# Mutating a nanobody against FlgA

The surface this nanobody covers on FlgA, a bacterial flagellar P-ring formation protein, is largely nonpolar and combines short helices, strand segments and loops. All structures and outcomes here are computational predictions assessed at the interface, not measurements.

Target sequence: MLRCLVLALLASPSFAESVVATRTLRPNTVIGPEDLTVVDASLPGALTDPAAALGLETRVAIYAGRPILPANLGTPTLVQRNQLVTLIYLAGGLAISTDGRALARGSAGETVRVINIASRTTVSGRIGPDGAVYVGWGE

Starting nanobody: DVQLQESGGGLVQAGGSLRLSCAASGSIDSFHVVGWWRQAPGKEREFVARIISRVIKTLADSVKGRFTISIDSAENTLALQMNRLKPEDTAVYYCFALSSSEYWGQGTQVTVSS

This is the structural model for those sequences.
């Protein structure tokens, strides 16, 4: 009788998997599928599915074979400080683009200050997935 | 601690549509990743769709063109619109969120009959 309950618990082993690095990842590395593998062990704090880490960026070095910990990951950096970016103003269905210079680094979805190069004014905008900075996005 | 609660599952005929929602106890905009995984009986959990930083959307190949993932910031919910459902989409669907830890919902059953 007790053996049947144990067999039922063993029928769901996929919850005991952990994601580890296949190779040493330097800080600020965007994670690809070649960087990850799954081990059949429950490692403390490790991600349990590699698809959750794809496209995220390391914040520290992660040595080969070590668990992928969510606390060591962040959203991908798309804009560096002083980087030339496309600055896009959105108003009423109109999109107007110009050149800008980012005043700080930032990740997708974050707000960053940008100098409009032509006007020399500073505006705040949101970093899109393409690396452009959008003013008026989500208003 | 973050709590995730799925809703919107049920029984639907092949070719039909369902919309799943996931309510989060914290701000859904604060997570690095939010998304949906699913697990069919006797199979391993598989990725369905995710959003990184509210803007970068990725869907599994098996659902591209049929499923759409979105965040409703005003309602603080993650949604999965599932169109043209097939029997092979039958599974328990789990809401997922990632910040300094990973968080999983309890799951909602989706059953697609032929």

Numbering is sequential along each chain, with no antibody scheme. Residues belong to the binder unless marked as the target's. Each trial mutates the best design so far, called the reference, which changes only where stated.

## Trial 1: phenylalanine 96 to serine, glutamate 102 to tyrosine

If the binder acquires both CDR3 mutations, the predicted complex is far less stable. In the reference, Phe96 rests on target Ala52, while Glu102 packs on target Leu47 and Thr48 and hydrogen-bonds to the latter. The variant finds no reliable pose. Losing either the ring or the carboxylate could be responsible.

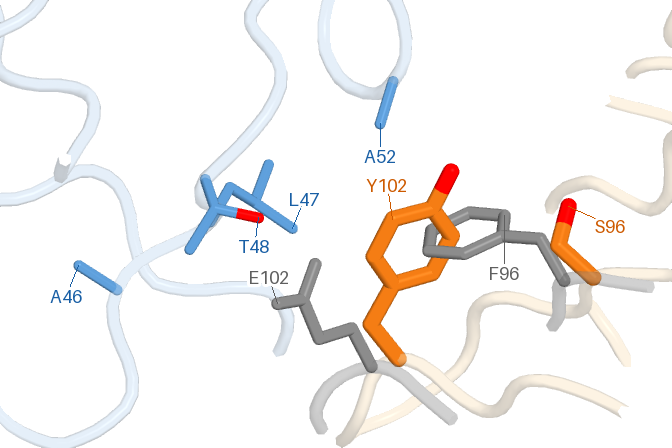
Phenylalanine 96 to serine and glutamate 102 to tyrosine near target Leu47, Thr48 and Ala52, with old side chains gray, new ones orange and target residues blue. Dashes in these pictures mark polar contacts in a single prediction; the description keeps to bonds found in a majority of the models.

## Trial 2: isoleucine 52 to glycine, leucine 98 to isoleucine

On this prediction, Gly52 with Ile98 makes binding much weaker. Ile52 in CDR2 ordinarily lies against target Gly55 and Leu56, and Leu98 in CDR3 against target Leu47 and Pro70. The binder now docks differently: Gly52 grazes target Ala95, and Ile98 meets target Pro129, Tyr134 and Trp137. Disturbing two hydrophobic contacts together probably undermines the original fit.

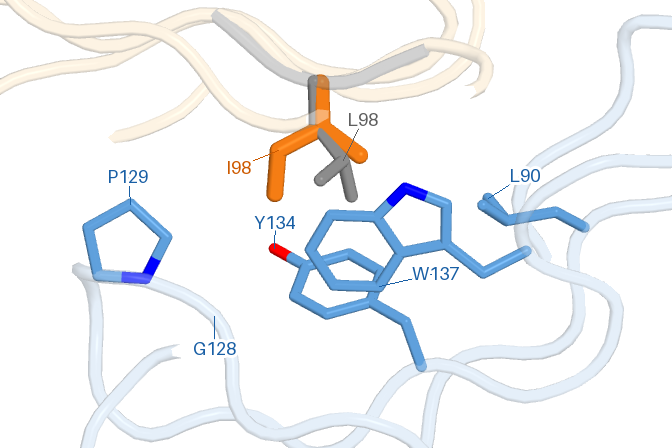
Leucine 98 to isoleucine near target Pro129, Tyr134 and Trp137, with the reference overlaid on the variant's pose.

## Trial 3: leucine 98 to phenylalanine, glutamate 102 to asparagine

With Phe98 and Asn102, modelled binding drops sharply. Both leave the area around target Leu47 as the pose shifts. Phe98 settles on target Ile88 and residues 95 to 97, and Asn102 hydrogen-bonds to the backbone of target Ala95. These new contacts apparently make a poor substitute for the old.

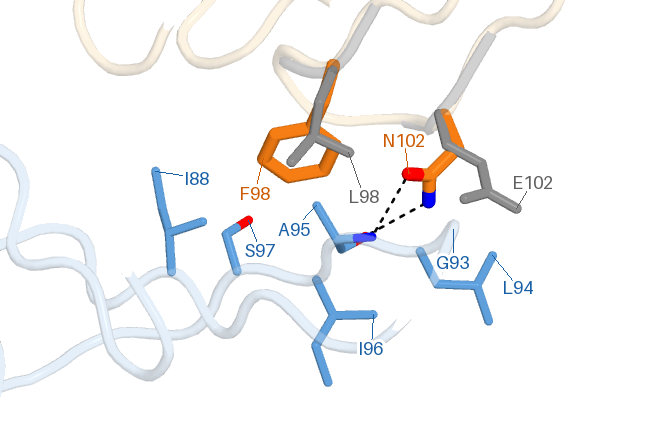
Leucine 98 to phenylalanine and glutamate 102 to asparagine near target Ile88, Ala95 and Ile96, with the reference overlaid on the variant's pose.

## Trial 4: valine 34 to methionine, isoleucine 56 to tyrosine

For Met34 with Tyr56, binding is expected to fall steeply. Position 34 in CDR1 has no lasting target contact either way. In CDR2, Ile56 touches target Ala108 and Pro129, whereas tyrosine keeps only Pro129. Neighboring Val55 also loses target Ala108, Gly109 and Trp137, suggesting that the larger ring displaces the loop.

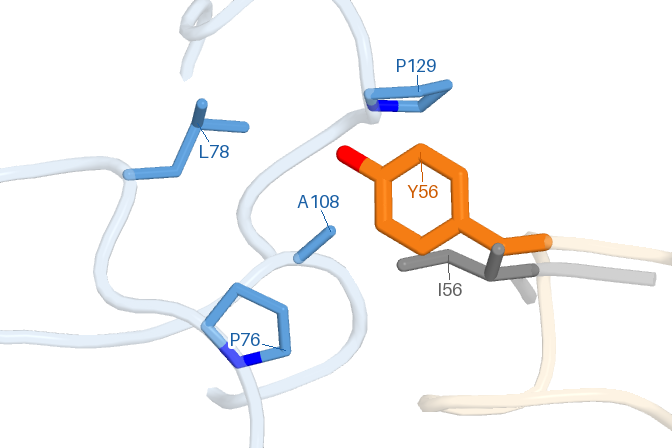
Isoleucine 56 to tyrosine near target Ala108 and Pro129.

## Trial 5: serine 53 to lysine, arginine 54 to lysine

In predicted binding, two lysines in CDR2 are a large step backward. Ser53 fits against target Thr75 and Ala108, hydrogen-bonding to the latter's backbone. Arg54 bonds to the backbone of target Gly109 but sits near the like-charged target Arg126. The variant has no dependable pose, perhaps because it adds bulk and positive charge here.

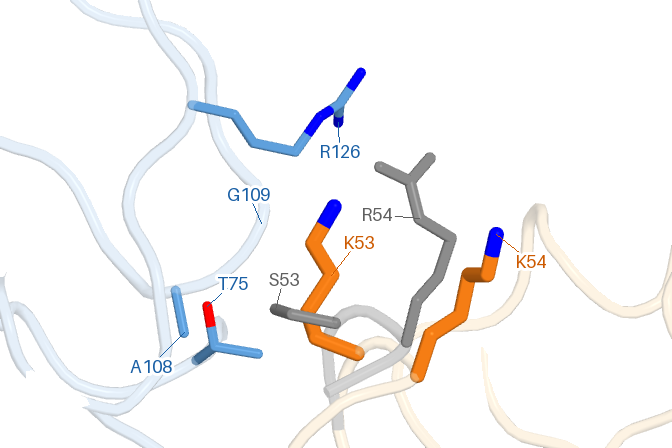
Serine 53 and arginine 54 to lysine near target Thr75, Ala108, Gly109 and Arg126.

## Trial 6: arginine 54 to leucine, leucine 98 to glycine

The computed affinity of the Leu54 and Gly98 variant comes out far behind the reference. No convincing pose emerges. Leucine removes the charge beside target Arg126, but glycine leaves no side chain to cover target Leu47 and Pro70, which may outweigh any relief.

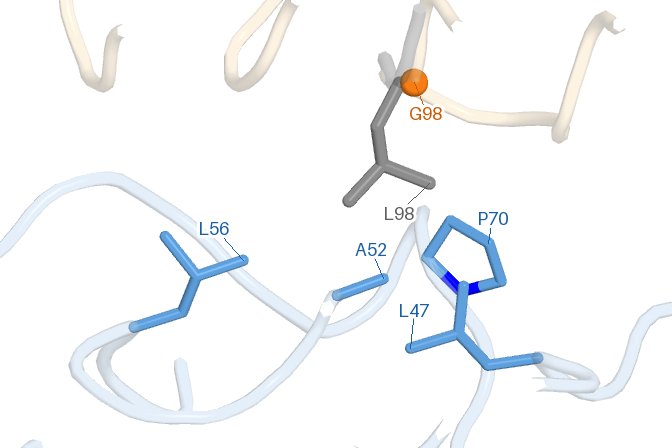
Leucine 98 to glycine near target Leu47 and Pro70.

## Trial 7: valine 55 to isoleucine, leucine 98 to valine

Given Ile55 and Val98, the modelled complex is much less stable. Val55 normally nestles among target Ala108, Gly109, Pro129 and Trp137, but the variant cannot be placed confidently. Although both mutations are conservative, isoleucine may crowd that site, or valine may fall short of target Leu47 and Pro70.

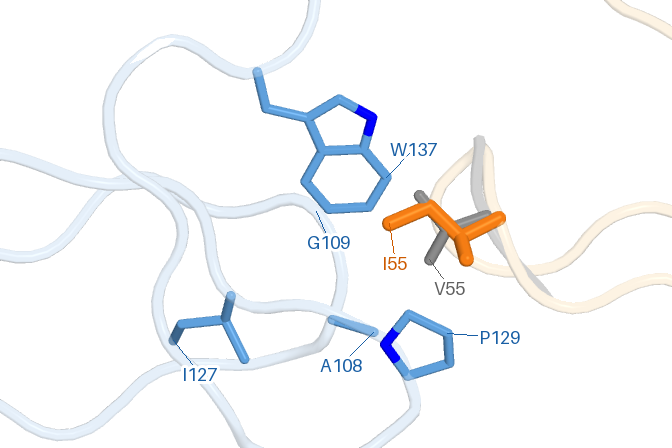
Valine 55 to isoleucine near target Ala108, Gly109, Pro129 and Trp137.

## Trial 8: lysine 57 to isoleucine, serine 99 to phenylalanine

On this prediction, Ile57 with Phe99 makes binding stronger, and the variant becomes the reference. Position 57 in CDR2 stays clear of the target, while position 99 in CDR3 only brushes target Pro70 and Ala71, before and after. Ser53 stops packing against target Ala108. The contacts do not explain the gain, and neither mutation can be credited alone.

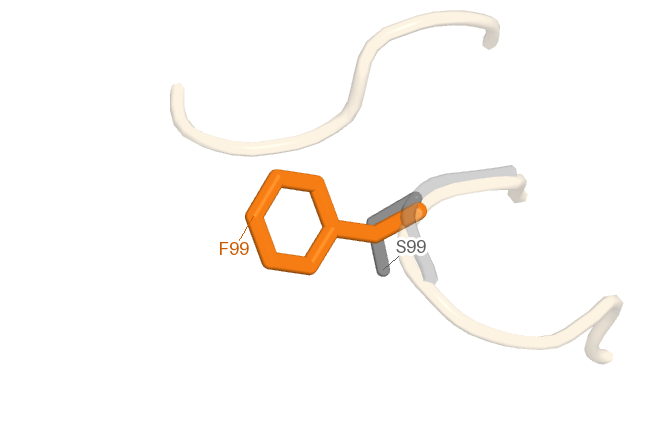
Serine 99 to phenylalanine, with no target residue close enough to draw.

## Trial 9: serine 53 to glycine, isoleucine 56 to glycine

With both glycines, binding drops heavily in the model. Position 53 trades its contact with target Thr75 and its hydrogen bond to target Ala108 for a backbone bond to target Gly109. Gly56 loses hold of target Ala108 and Pro129. Uncovering this nonpolar patch is a plausible cost, as is a floppier loop.

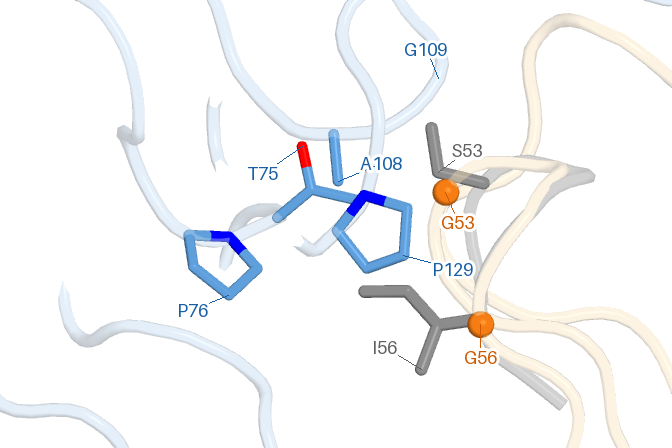
Serine 53 and isoleucine 56 to glycine near target Thr75, Ala108, Gly109 and Pro129.

## Trial 10: arginine 54 to tyrosine

For Tyr54, the model expects binding to fall. Tyrosine replaces the like-charge pairing with packing and a hydrogen bond to target Arg126, and Ser53 regains its packing on target Ala108. These changes look favorable, so the contacts leave the loss unexplained.

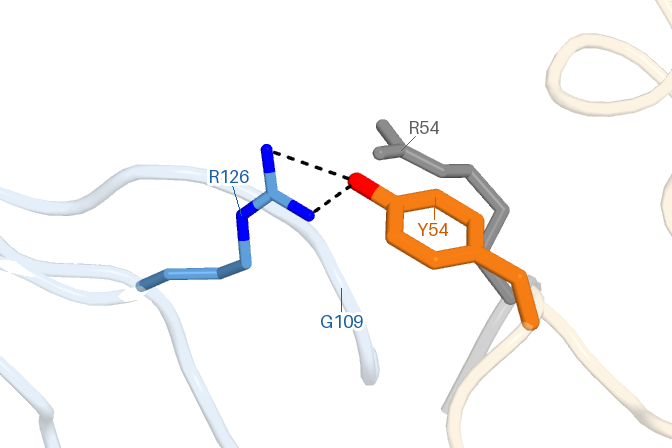
Arginine 54 to tyrosine near target Gly109 and Arg126.

## Trial 11: arginine 50 to leucine, serine 101 to proline

In modelled binding, Leu50 with Pro101 is a major step backward. Arg50 in CDR2 hydrogen-bonds to the backbone of target Ala51 and Leu54 and leans on Leu54, while Ser101 in CDR3 just skims target Pro70. No reliable pose remains. Leucine cannot supply those bonds, though proline might also distort CDR3.

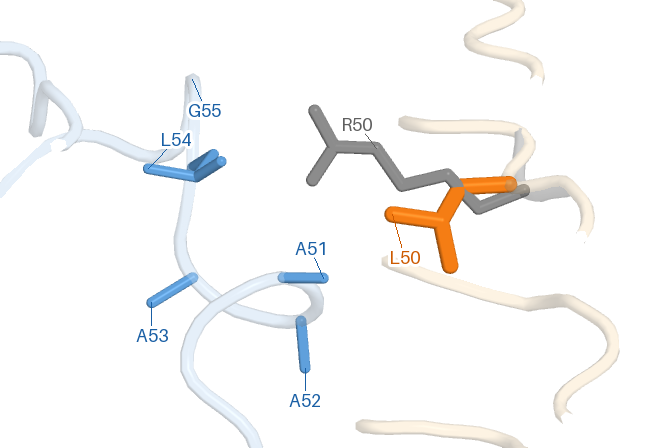
Arginine 50 to leucine near target Ala51 and Leu54, with the variant overlaid on the reference pose.

## Trial 12: valine 34 to methionine, arginine 54 to glycine

The predicted affinity of the Met34 and Gly54 variant comes out ahead, making it the new reference. Met34 again makes no lasting contact, Gly54 only grazes target Arg126, and Ser53 slips off target Thr75. Removing repulsion may help, but tyrosine removes it too, so glycine's small size or backbone freedom may matter. Met34 could also contribute.

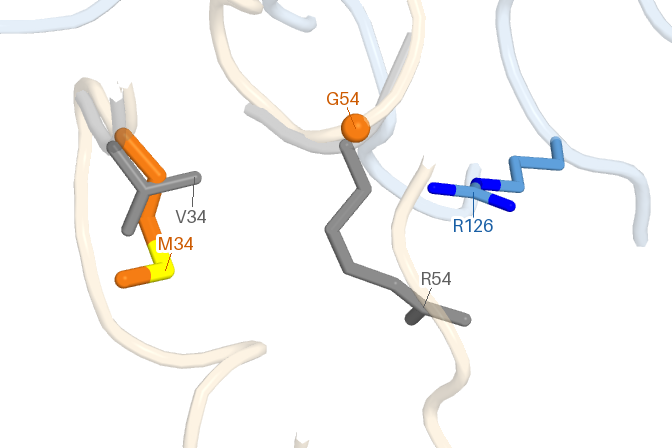
Arginine 54 to glycine and valine 34 to methionine, shown with target Arg126.

## Trial 13: serine 53 to glycine

If the binder acquires Gly53 alone, the computed complex is more stable, and this mutation joins the reference. In the preceding design, Ser53 packs on target Ala108 and hydrogen-bonds to target Ala108 and Arg126. Glycine touches this area only lightly, while His32 in CDR1 switches from packing on target Thr75 to hydrogen-bonding with it. The loop may settle more comfortably. This points to Gly56 as the problem in trial 9, although the surrounding sequence differs.

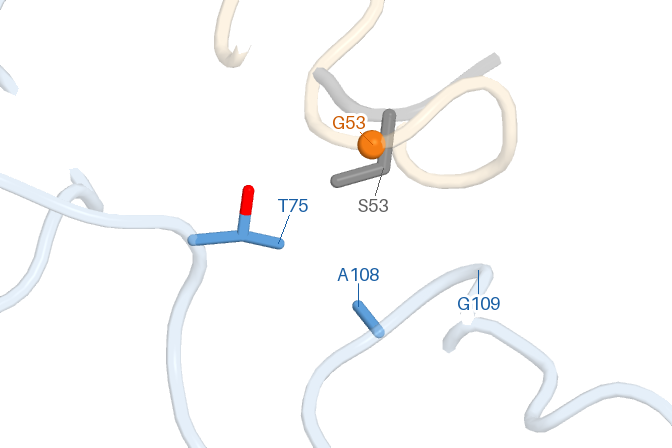
Serine 53 to glycine near target Thr75, Ala108 and Gly109.

## Trial 14: glutamate 102 to leucine

On this prediction, Leu102 makes binding far weaker. Glutamate lies along target Leu47 and Thr48, bonding to both the backbone and side chain of the threonine. With leucine, no trustworthy pose forms, suggesting that nonpolar packing alone is insufficient here.

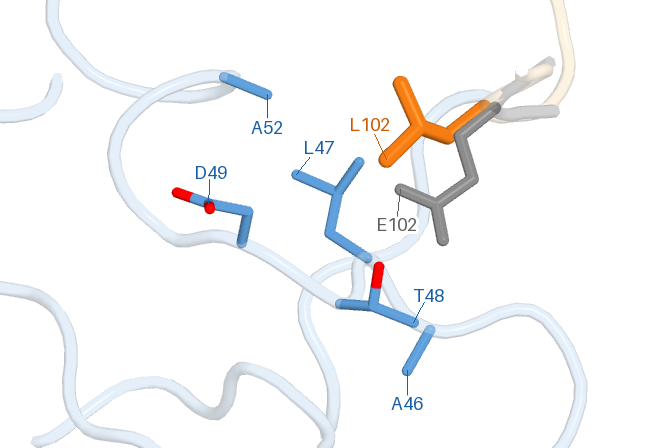
Glutamate 102 to leucine near target Leu47 and Thr48, with the variant overlaid on the reference pose.

## Trial 15: arginine 50 to tryptophan

With Trp50, modelled binding drops sharply. As in trial 11, the binder has no dependable pose. Neither leucine nor a rigid indole is likely to reproduce arginine's reach to the backbone of both target Ala51 and Leu54.

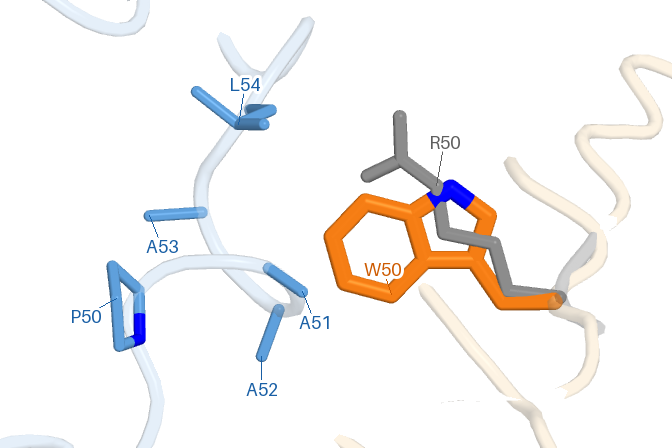
Arginine 50 to tryptophan near target Ala51 and Leu54, with the variant overlaid on the reference pose.

## Trial 16: valine 55 to isoleucine, phenylalanine 96 to isoleucine

For the two isoleucines, binding is expected to fall a long way. Ile55 keeps valine's contacts and adds target Gly128, but Ile96 no longer reaches target Ala52. His32 also reverts from bonding with target Thr75 to packing on it. Losing the aromatic ring is a plausible cause, though crowding at 55 remains possible.

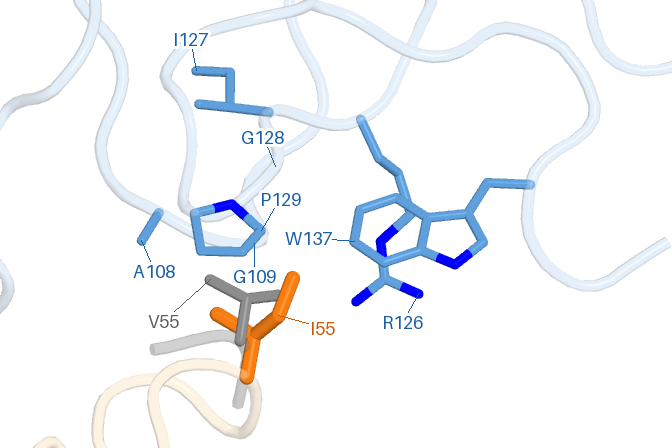
Valine 55 to isoleucine near target Ala108, Gly128, Pro129 and Trp137.

## Trial 17: glutamate 102 to aspartate

In predicted binding, Asp102 is about level with the reference, which keeps glutamate. The shorter side chain stays on target Leu47 but loses the packing and hydrogen bonds with target Thr48. Those bonds therefore seem dispensable. Since leucine fares so differently, the acidic group itself may matter, though the contacts do not show why.

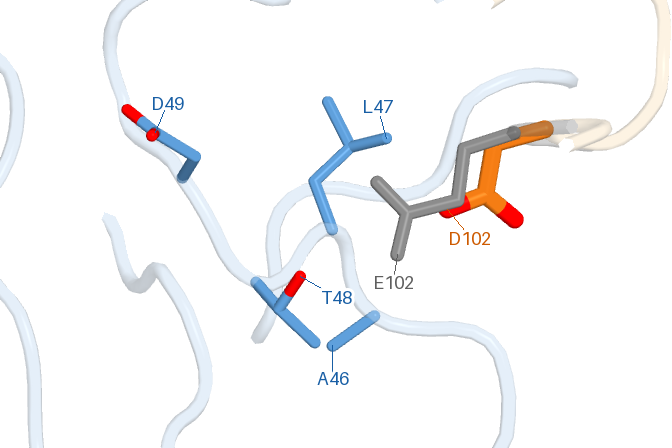
Glutamate 102 to aspartate near target Leu47 and Thr48.

## Trial 18: isoleucine 52 to proline

The computed affinity of the Pro52 variant comes out far behind. Ile52 spans target Gly55, Leu56 and Pro76, whereas proline retains only Leu56. Ile56 picks up target Pro76, but His32 loses its bond to target Thr75. Like glycine, proline probably fills too little of this space, and it may also reshape CDR2.

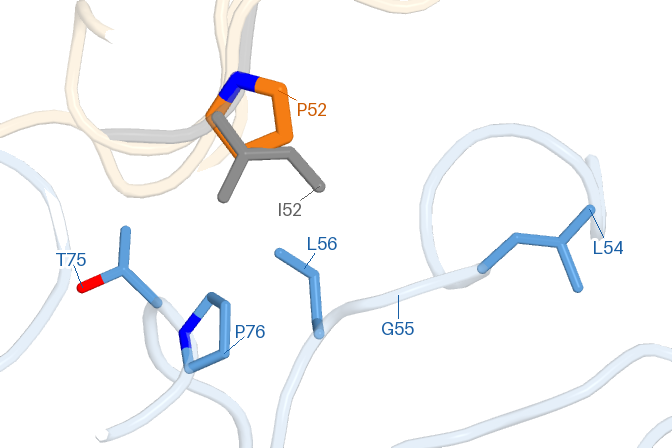
Isoleucine 52 to proline near target Gly55, Leu56 and Pro76.

## The final design

The best design comes from trial 13 and carries Met34, Gly53, Gly54, Ile57 and Phe99. It is predicted to bind far better than the starting nanobody, with a confidently modelled interface.

Final sequence: DVQLQESGGGLVQAGGSLRLSCAASGSIDSFHVMGWWRQAPGKEREFVARIIGGVIITLADSVKGRFTISIDSAENTLALQMNRLKPEDTAVYYCFALFSSEYWGQGTQVTVSS

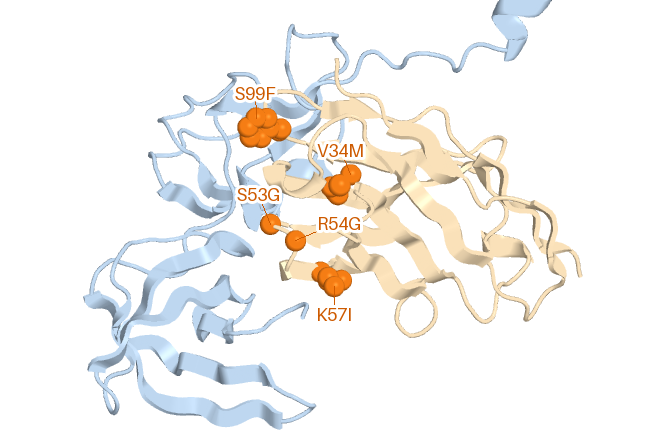
The final complex, with the target pale blue, the binder pale orange and side chains that differ from the start as orange spheres.

## What FlgA wants from a binder

The predictions favor keeping a closely fitted hydrophobic core: Ile52 on target Gly55, Leu56 and Pro76, Val55 and Ile56 around target Ala108 and Pro129, Phe96 on target Ala52, and Leu98 on target Leu47 and Pro70. Apart from position 52, this evidence comes entirely from paired mutations. Val33, Trp37, Phe47 and His32 also contact the target but are untested.

Among polar residues, the predictions favor arginine at 50, to bond with the target backbone, and either acidic residue at 102. They prefer glycine at 53 and, with Met34 present, at 54. Ile57 and Phe99 help as a pair, for unclear reasons.

The changes to avoid, on these predictions, are resizing or reshaping the core side chains, putting hydrophobic residues at 50 or 102, and placing large side chains at 53 and 54, even ones that add contacts with target Arg126.